# Nanobody variants against bacterial MsrB

An arginine on a strand of the bacterial peptide methionine sulfoxide reductase MsrB marked this site, where it hydrogen-bonded to the backbone of the starting nanobody's CDR3 loop. All structures and effects described here were computed from models of the interface, not measured.

Target sequence: MATSSGGSSEGAAPQCPLPLSDEELKKRLTAEQYQVTREGGTERPFANAYWNNKQPGLYVDVITGEPLFVSTDKFDSRTGWPSFTKPIKPEMVEERTDTGHGMVRTEVRAKGSGSHLGHVFDDGPAPTGQRYCINSAALRFIPWEDLEQAGYGQYRSLFTDTPSAH

Starting nanobody: QVQLQESGGGLVQPGGSLRLSCAASGFTLDIYTMSWVRQAPGEGREWVSRISRLLGFTYYADSVKGRFTIARDNVKNTLYLLMDSLKSDDTAVYYCARHDLNMRSPKHRVYWGQGTQVTVSS

In silico complex, binder last:
């Protein structure tokens, strides 16, 4: 166990592996969440929780609760999966070359949990030019109005002025 | 039965230090995201610090960064807030909170402690 530096551990790499066994993860996750996050599966397009979600809010790692994406970076890619122009911070994800299925793609994993999230492509909109194509099953959405009570109150400032349409 | 009991508050001079404790019973501390939240007189609740479930990433409000440290002790099942370089505007009731962010379900619940008073004399 590493000692805290006292400055900040925001975005820091994990100090220990997940304290949950694979069997415990299977109990806590749905089969689809497990297949996506732990086995690298891909959800069906247009039939997943967040592909058409337009609500303002935060997308966190379904296992660890670490913030990964925010609604203001989300756009309609018309692919049937939720798409983002960038993660909240680059150090929260890991990008790896994936040569599966006869293609060269860039896999995106959550750095903390090691979960498969999806892939990133360079066909996204300005200004980043990137499209993070992410499986909904790897994420938990927290609506803006629930951020405080869910323990994410510090992220309300990402929504500039009150994006809510209650 | 979920219970959170804060202690360690008190009167302290500016520049001083305190360690707040939150003894948890009825659950295993490290499988839930835990936070410290404070409420100064006449103000709403302000988030102070959070330690994420499982991996234990720590997060701090800008107003306390570099001065406060959140830690958990899984043997004692206790959450801590180590406060250094205290200022008068740190005066508040400090609450420990457990966040039930379920993996399978979108519902959220929060369990609050009773709070412990911290007073930094001017």
């Amino acid at each position: 166990m590493a000692t805290s530096s006292g400055g900040s551990s925001e975005g820091a790499a994990p100090q220990c592996p997940l304290p949950l066994s694979d069997e415990e993860l299977k109990k806590r996750l749905t089969a689809e969440q497990y297949q996506v996050t732990r086995e690298g599966g891909t959800e069906r397009p247009f039939a997943n929780a967040y592909w058409n979600n337009k609500q303002p809010g935060l997308y966190v790692d379904v296992i660890t609760g670490e913030p990964l994406f925010v609604s203001t970076d989300k756009f309609d890619s018309r692919t049937g999966w939720p798409s983002f122009t960038k993660p909240i911070k680059p150090e929260m994800v890991e990008e790896r070359t994936d040569t599966g299925h006869g293609m060269v793609r860039t896999e995106v994993r959550a750095k903390g949990s090691g979960s498969h999230l999806g892939h990133v492509f360079d066909d996204g909109p300005a200004p980043t030019g990137q499209r993070y194509c992410i499986n909904s099953a790897a994420l938990r959405f927290i609506p803006w109005e629930d951020l405080e009570q869910a323990g994410y109150g510090q992220y309300r400032s990402l929504f500039t002025d009150t994006p809510s349409a209650h | 039965q979920v219970q959170l009991q804060e202690s360690g508050g008190g009167l302290v001079q500016p520049g001083g230090s305190l360690r707040l404790s939150c003894a948890a019973s009825g659950f295993t501390l490290d499988i839930y995201t835990m936070s410290w939240v404070r409420q100064a007189p006449g103000e709403g609740r302000e988030w102070v610090s959070r330690i994420s479930r499982l991996l234990g990433f720590t997060y701090y409000a800008d107003s306390v960064k570099g001065r406060f440290t959140i830690a958990r002790d899984n043997v004692k099942n206790t959450l801590y807030l180590l406060m250094d370089s205290l200022k008068s505007d740190d005066t508040a009731v400090y609450y420990c909170a457990r966040h039930d962010l379920n993996m399978r379900s979108p519902k959220h619940r929060v369990y609050w402690g009773q709070g412990t008073q911290v007073t930094v004399s001017s």

Numbering runs sequentially along each chain, without an antibody scheme. Each variant was made from, and compared with, the best design so far, called the incumbent.

## 1. D30I and H108P

The binder's Asp30 in CDR1 had no steady partner, while His108 in CDR3 lay against target Asp146 and Ala150. With both replaced, predicted affinity rose, and this variant became the incumbent. Ile30 met target Pro19, and Pro108 added target Gln149 to the histidine's partners. Among other changes, binder Ile31 reached target Arg28. Added nonpolar packing may explain the gain, but neither replacement was tested alone.

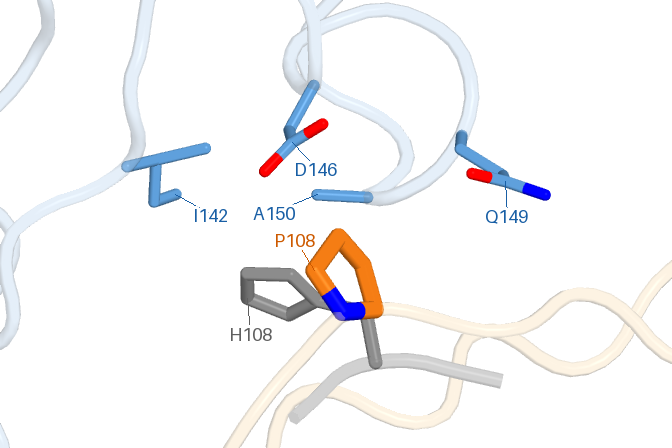
H108P, with the old side chain in gray, the new one in orange and target Ile142, Asp146, Gln149 and Ala150 in blue. These views use one predicted model apiece and draw its polar contacts as dashes; the description keeps to bonds found in a majority of the models.

## 2. F57L

Phe57 in CDR2 rested on target Glu66. Leucine left predicted affinity about the same, and the incumbent stayed. The smaller side chain kept the contact, suggesting that it did not require an aromatic ring.

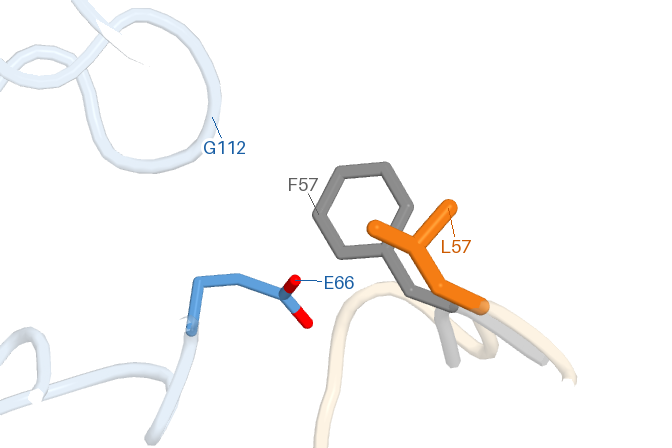
F57L beside target Glu66 and Gly112.

## 3. I31A

Alanine replaced Ile31 in CDR1, which leaned on target Arg28. The predicted effect was negative. Ala31 only grazed the arginine, probably being too short to cover the nonpolar stretch of its side chain.

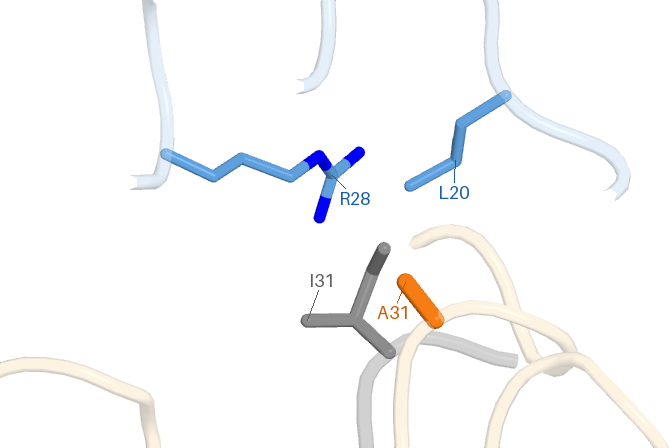
I31A with target Leu20 and Arg28.

## 4. H99N

His99 in CDR3 hydrogen-bonded to the target backbone at Gln149 and Gly151 and lay against Ala150 and Gly151. Predicted affinity fell with asparagine. Asn99 bonded to the backbone of target Gln149 and Ala150 but lost Gly151, so the ring probably fitted this helix end better than the smaller amide.

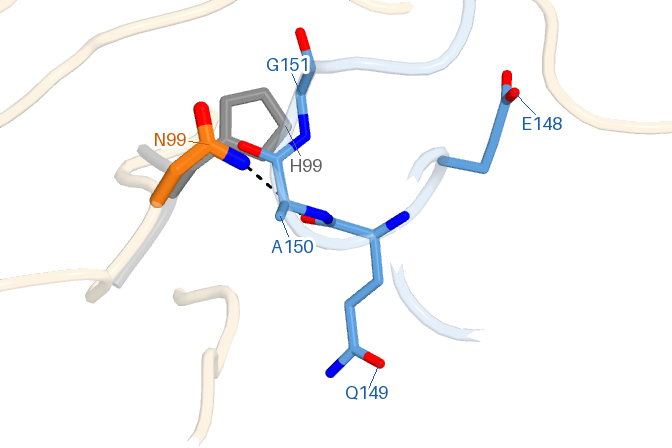
H99N next to target Glu148, Gln149, Ala150 and Gly151.

## 5. I30W and Y59T

In the incumbent, Ile30 in CDR1 touched target Pro19, and Tyr59 in CDR2 touched target Gln154. Replacing both lowered predicted affinity. Trp30 covered target Pro19 and Leu20, but Thr59 hardly reached Gln154, which also lost its hydrogen bond from binder Arg50. Losses there may have outweighed the added packing, although the two replacements' effects could not be separated.

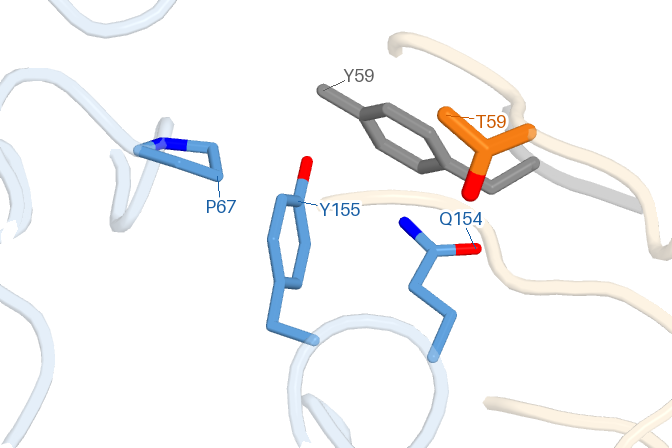
Y59T with target Pro67, Gln154 and Tyr155.

## 6. R53Y

Arg53 in CDR2 hydrogen-bonded to the backbone of target Val62 and Ile63 and rested against Thr64. With tyrosine there, predicted affinity fell sharply. Tyr53 lay along the target loop from Ile63 to Gly65 and bonded to the Gly65 backbone instead, while binder Leu55 and Met103 lost some packing. A single hydroxyl probably could not substitute for a guanidinium group, which can donate to several carbonyls at once.

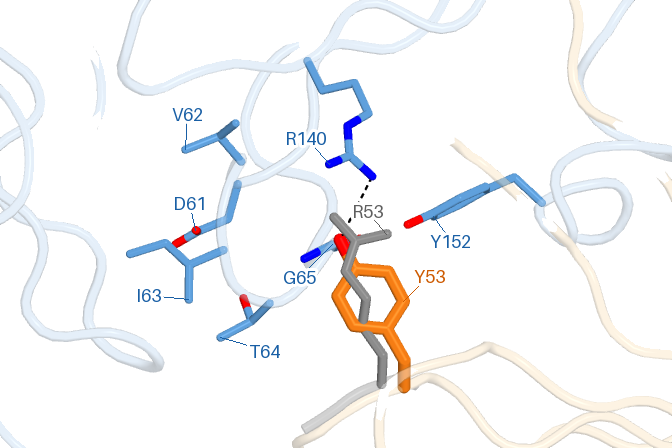
R53Y beside target Asp61 through Gly65, Arg140 and Tyr152.

## 7. P108L

Leucine replaced Pro108 in CDR3, which sat against target Asp146, Gln149 and Ala150. The predicted effect was positive, and the variant took over as incumbent. Leu108 had the same partners, so the contacts alone did not explain the gain. Its longer side chain may have covered the helix face more closely.

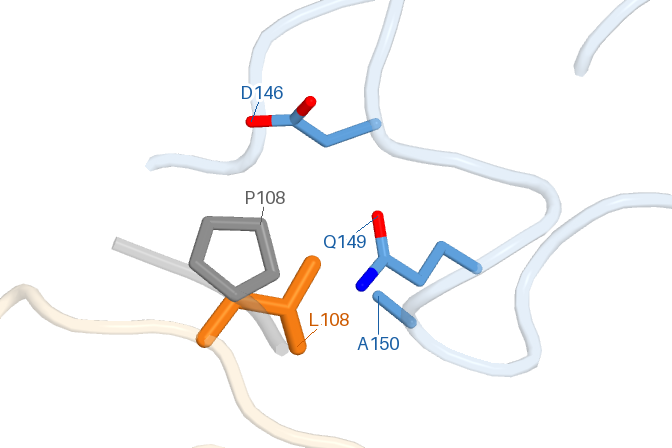
P108L against target Asp146, Gln149 and Ala150.

## 8. N102P

Asn102 in CDR3 hydrogen-bonded through its backbone to target Arg140. Proline raised predicted affinity and was carried forward. The bond persisted and no new contact appeared, while binder Leu54 lost touch with target Leu18. Because proline restricts the backbone, it may have held the loop in a shape suited to the arginine.

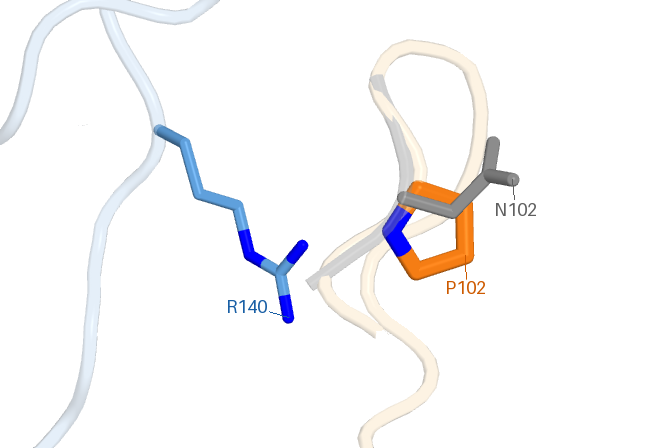
N102P with target Arg140.

## 9. S105T

Ser105 in CDR3 also bonded to target Arg140 through its backbone. The predicted effect of threonine was neutral, leaving the incumbent in place. Thr105 kept that bond, and its extra methyl group apparently found nothing to touch.

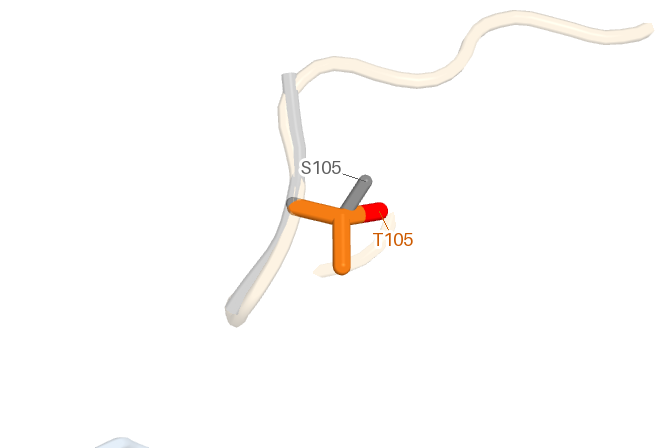
S105T, with no target residue near enough to be drawn.

## 10. Y59F

In the current incumbent, Tyr59 in CDR2 hydrogen-bonded to target Glu66 as well as touching Gln154. Removing its hydroxyl caused a large fall in predicted affinity. Phe59 still met Gln154 but could not bond to the carboxylate. The position therefore seemed to need a hydroxyl at the end of a long side chain, which the earlier threonine had not offered either.

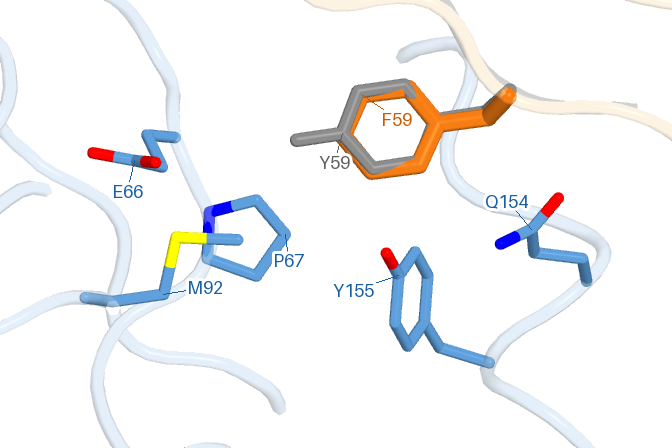
Y59F among target Glu66, Pro67, Met92, Gln154 and Tyr155.

## 11. L54T

Leu54 in CDR2 nestled among target Pro19, Leu20 and Ile63. Threonine had a strongly negative predicted effect. Thr54 reached only Pro19, and binder Ile31 lost target Arg28. A shorter, partly polar side chain probably left this hydrophobic patch poorly covered.

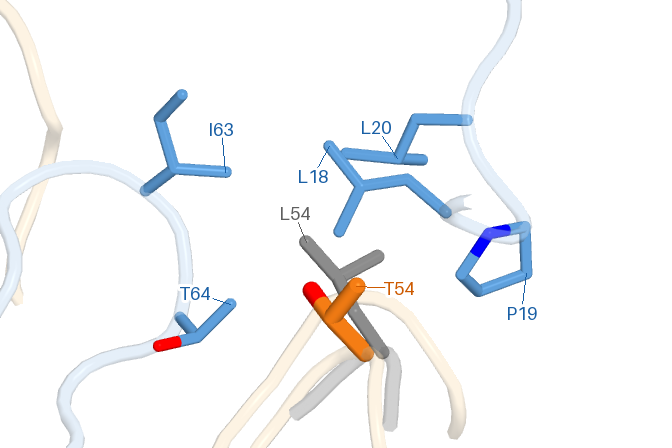
L54T with target Leu18, Pro19, Leu20, Ile63 and Thr64.

## 12. R50L and G56R

Arg50 in CDR2 hydrogen-bonded to target Gln154 and the Gly151 backbone and lay against Tyr152, whereas binder Gly56 had no steady contact. Predicted affinity dropped steeply when both were replaced. Leu50 merely rested on Gly151, and Arg56 brushed target Cys16. Nearby contacts rearranged, and binder Ser52 lost its bond to target Glu66. The missing hydrogen bonds were a plausible cause, but neither replacement was isolated.

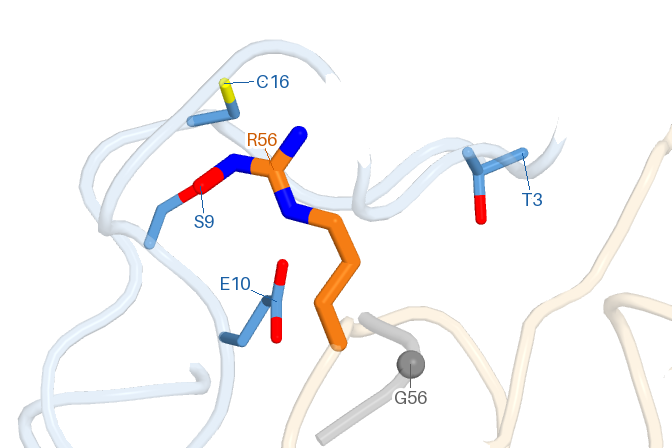
G56R with target Thr3, Ser9, Glu10 and Cys16.

## 13. M103W

Met103 in CDR3 fitted among target Arg28, Leu29, Val62 and Ile63, with its backbone bonded to target Gln33. The predicted effect of tryptophan was large and negative. The nanobody shifted on the target, and Trp103 lay against target Arg140 instead. Binder Arg53 and Arg104 ended up near the like charge of target Arg28. The rigid indole was probably too bulky for a space that flexible methionine could fill.

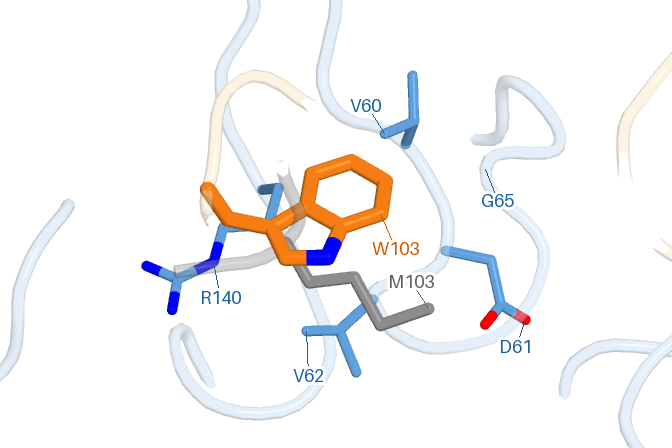
M103W, with the old binder laid onto the new pose, near target Val60, Asp61, Val62, Gly65 and Arg140.

## 14. K107Y

Lys107 in CDR3 made only glancing contact with target Arg140. Predicted affinity held roughly steady with tyrosine, and the incumbent was retained. Tyr107 bonded to Arg140 through its backbone, so the side chain itself seemed to matter little.

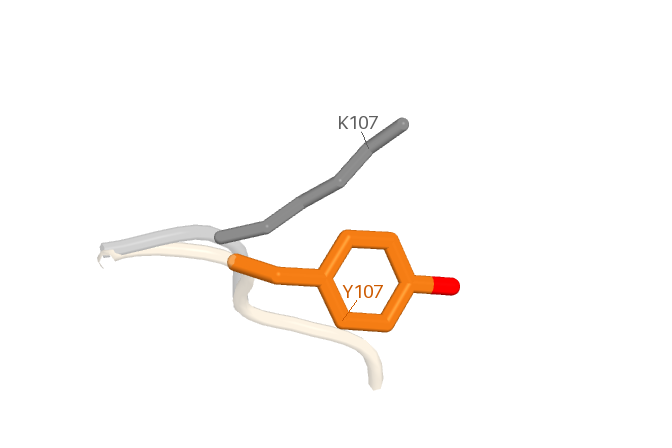
K107Y, with no target residue within drawing range.

## 15. R53S

Serine replaced binder Arg53, the partner of the target loop from Val62 to Thr64. Predicted affinity fell far below the incumbent's. The nanobody could not be placed reliably, so no new contacts could be read. As with tyrosine, losing arginine's bonds to the target backbone was a likely cause.

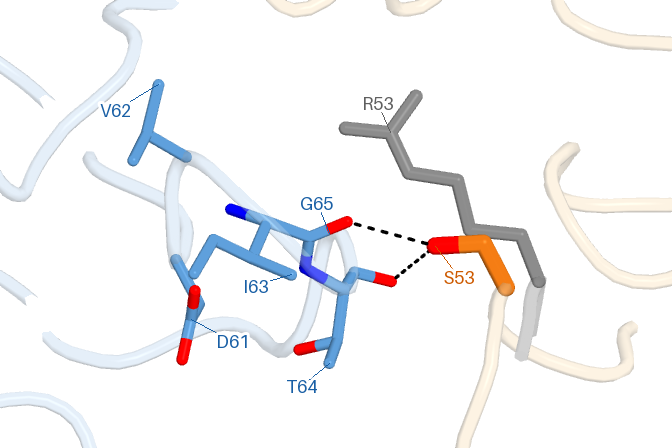
R53S with target Asp61 through Gly65.

## 16. I30L

Ile30 in CDR1, which touched target Pro19, was exchanged for its isomer. Predicted affinity was essentially unchanged, and isoleucine stayed. Leu30 met the same proline, suggesting that either aliphatic shape served.

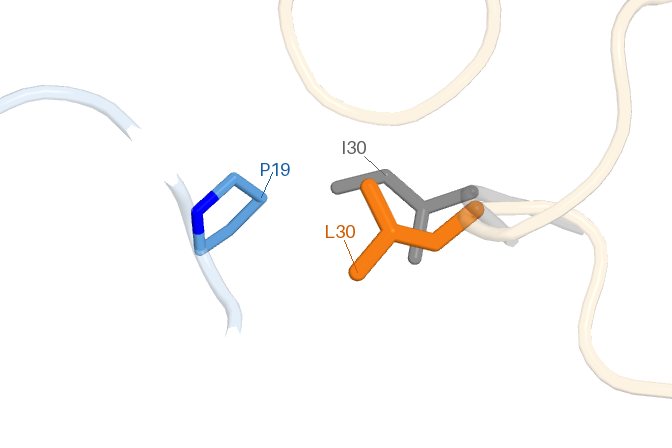
I30L beside target Pro19.

## 17. R53Y and M103F

Binder Arg53 bonded to the backbone of target Val62 and Ile63, while binder Met103 touched those residues along with Arg28 and Leu29. Aromatic replacements at both had a strongly negative predicted effect. The modelled placement was too uncertain to interpret. R53Y had already been very costly alone, so the contribution of M103F remained unknown.

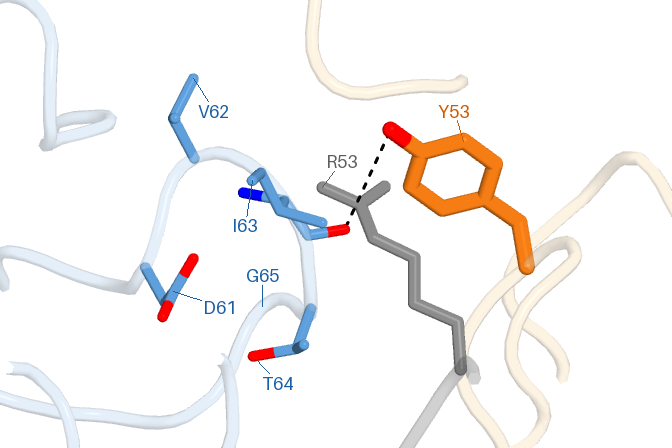
R53Y with target Asp61, Val62, Ile63, Thr64 and Gly65.

## The final design and what the predictions favored

Variant 8 ranked best overall. It differed from the start by D30I, N102P and H108L, its predicted affinity was far higher, and its interface was modelled with confidence.

Final nanobody: QVQLQESGGGLVQPGGSLRLSCAASGFTLIIYTMSWVRQAPGEGREWVSRISRLLGFTYYADSVKGRFTIARDNVKNTLYLLMDSLKSDDTAVYYCARHDLPMRSPKLRVYWGQGTQVTVSS

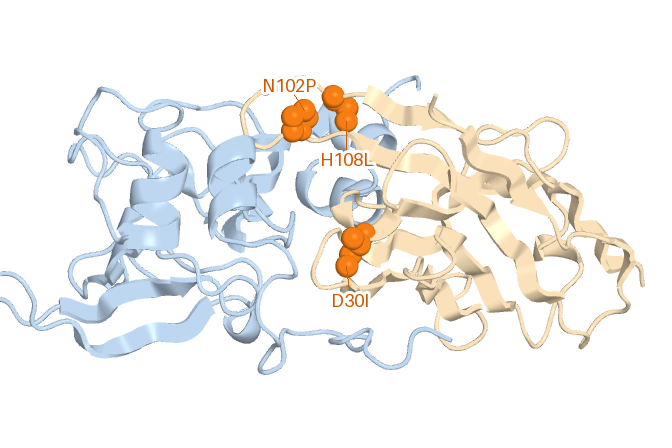
The whole final complex, with the target in pale blue, the binder in pale orange and the side chains that differ from the start as orange spheres.

The predictions favored a binder anchored by CDR2 and the middle of CDR3. Binder Arg53 supplied hydrogen bonds to the target backbone at Val62 and Ile63, and Tyr59 offered a hydroxyl to target Glu66. Binder Leu54 and Met103 provided aliphatic or flexible nonpolar side chains around target Ile63. Binder Arg50 probably belonged to this core too, though it was changed only in a pair.

Around that core, the models preferred the binder to carry isoleucine at 31, histidine at 99, proline at 102 beside target Arg140, and leucine at 108 against the target helix. Binder positions 30, 57, 105 and 107 tolerated the single replacements tried. The predictions argued against shortening the side chains at 31 and 54, removing the hydroxyl at 59, putting a bulky ring at 103, or giving up the arginine at 53.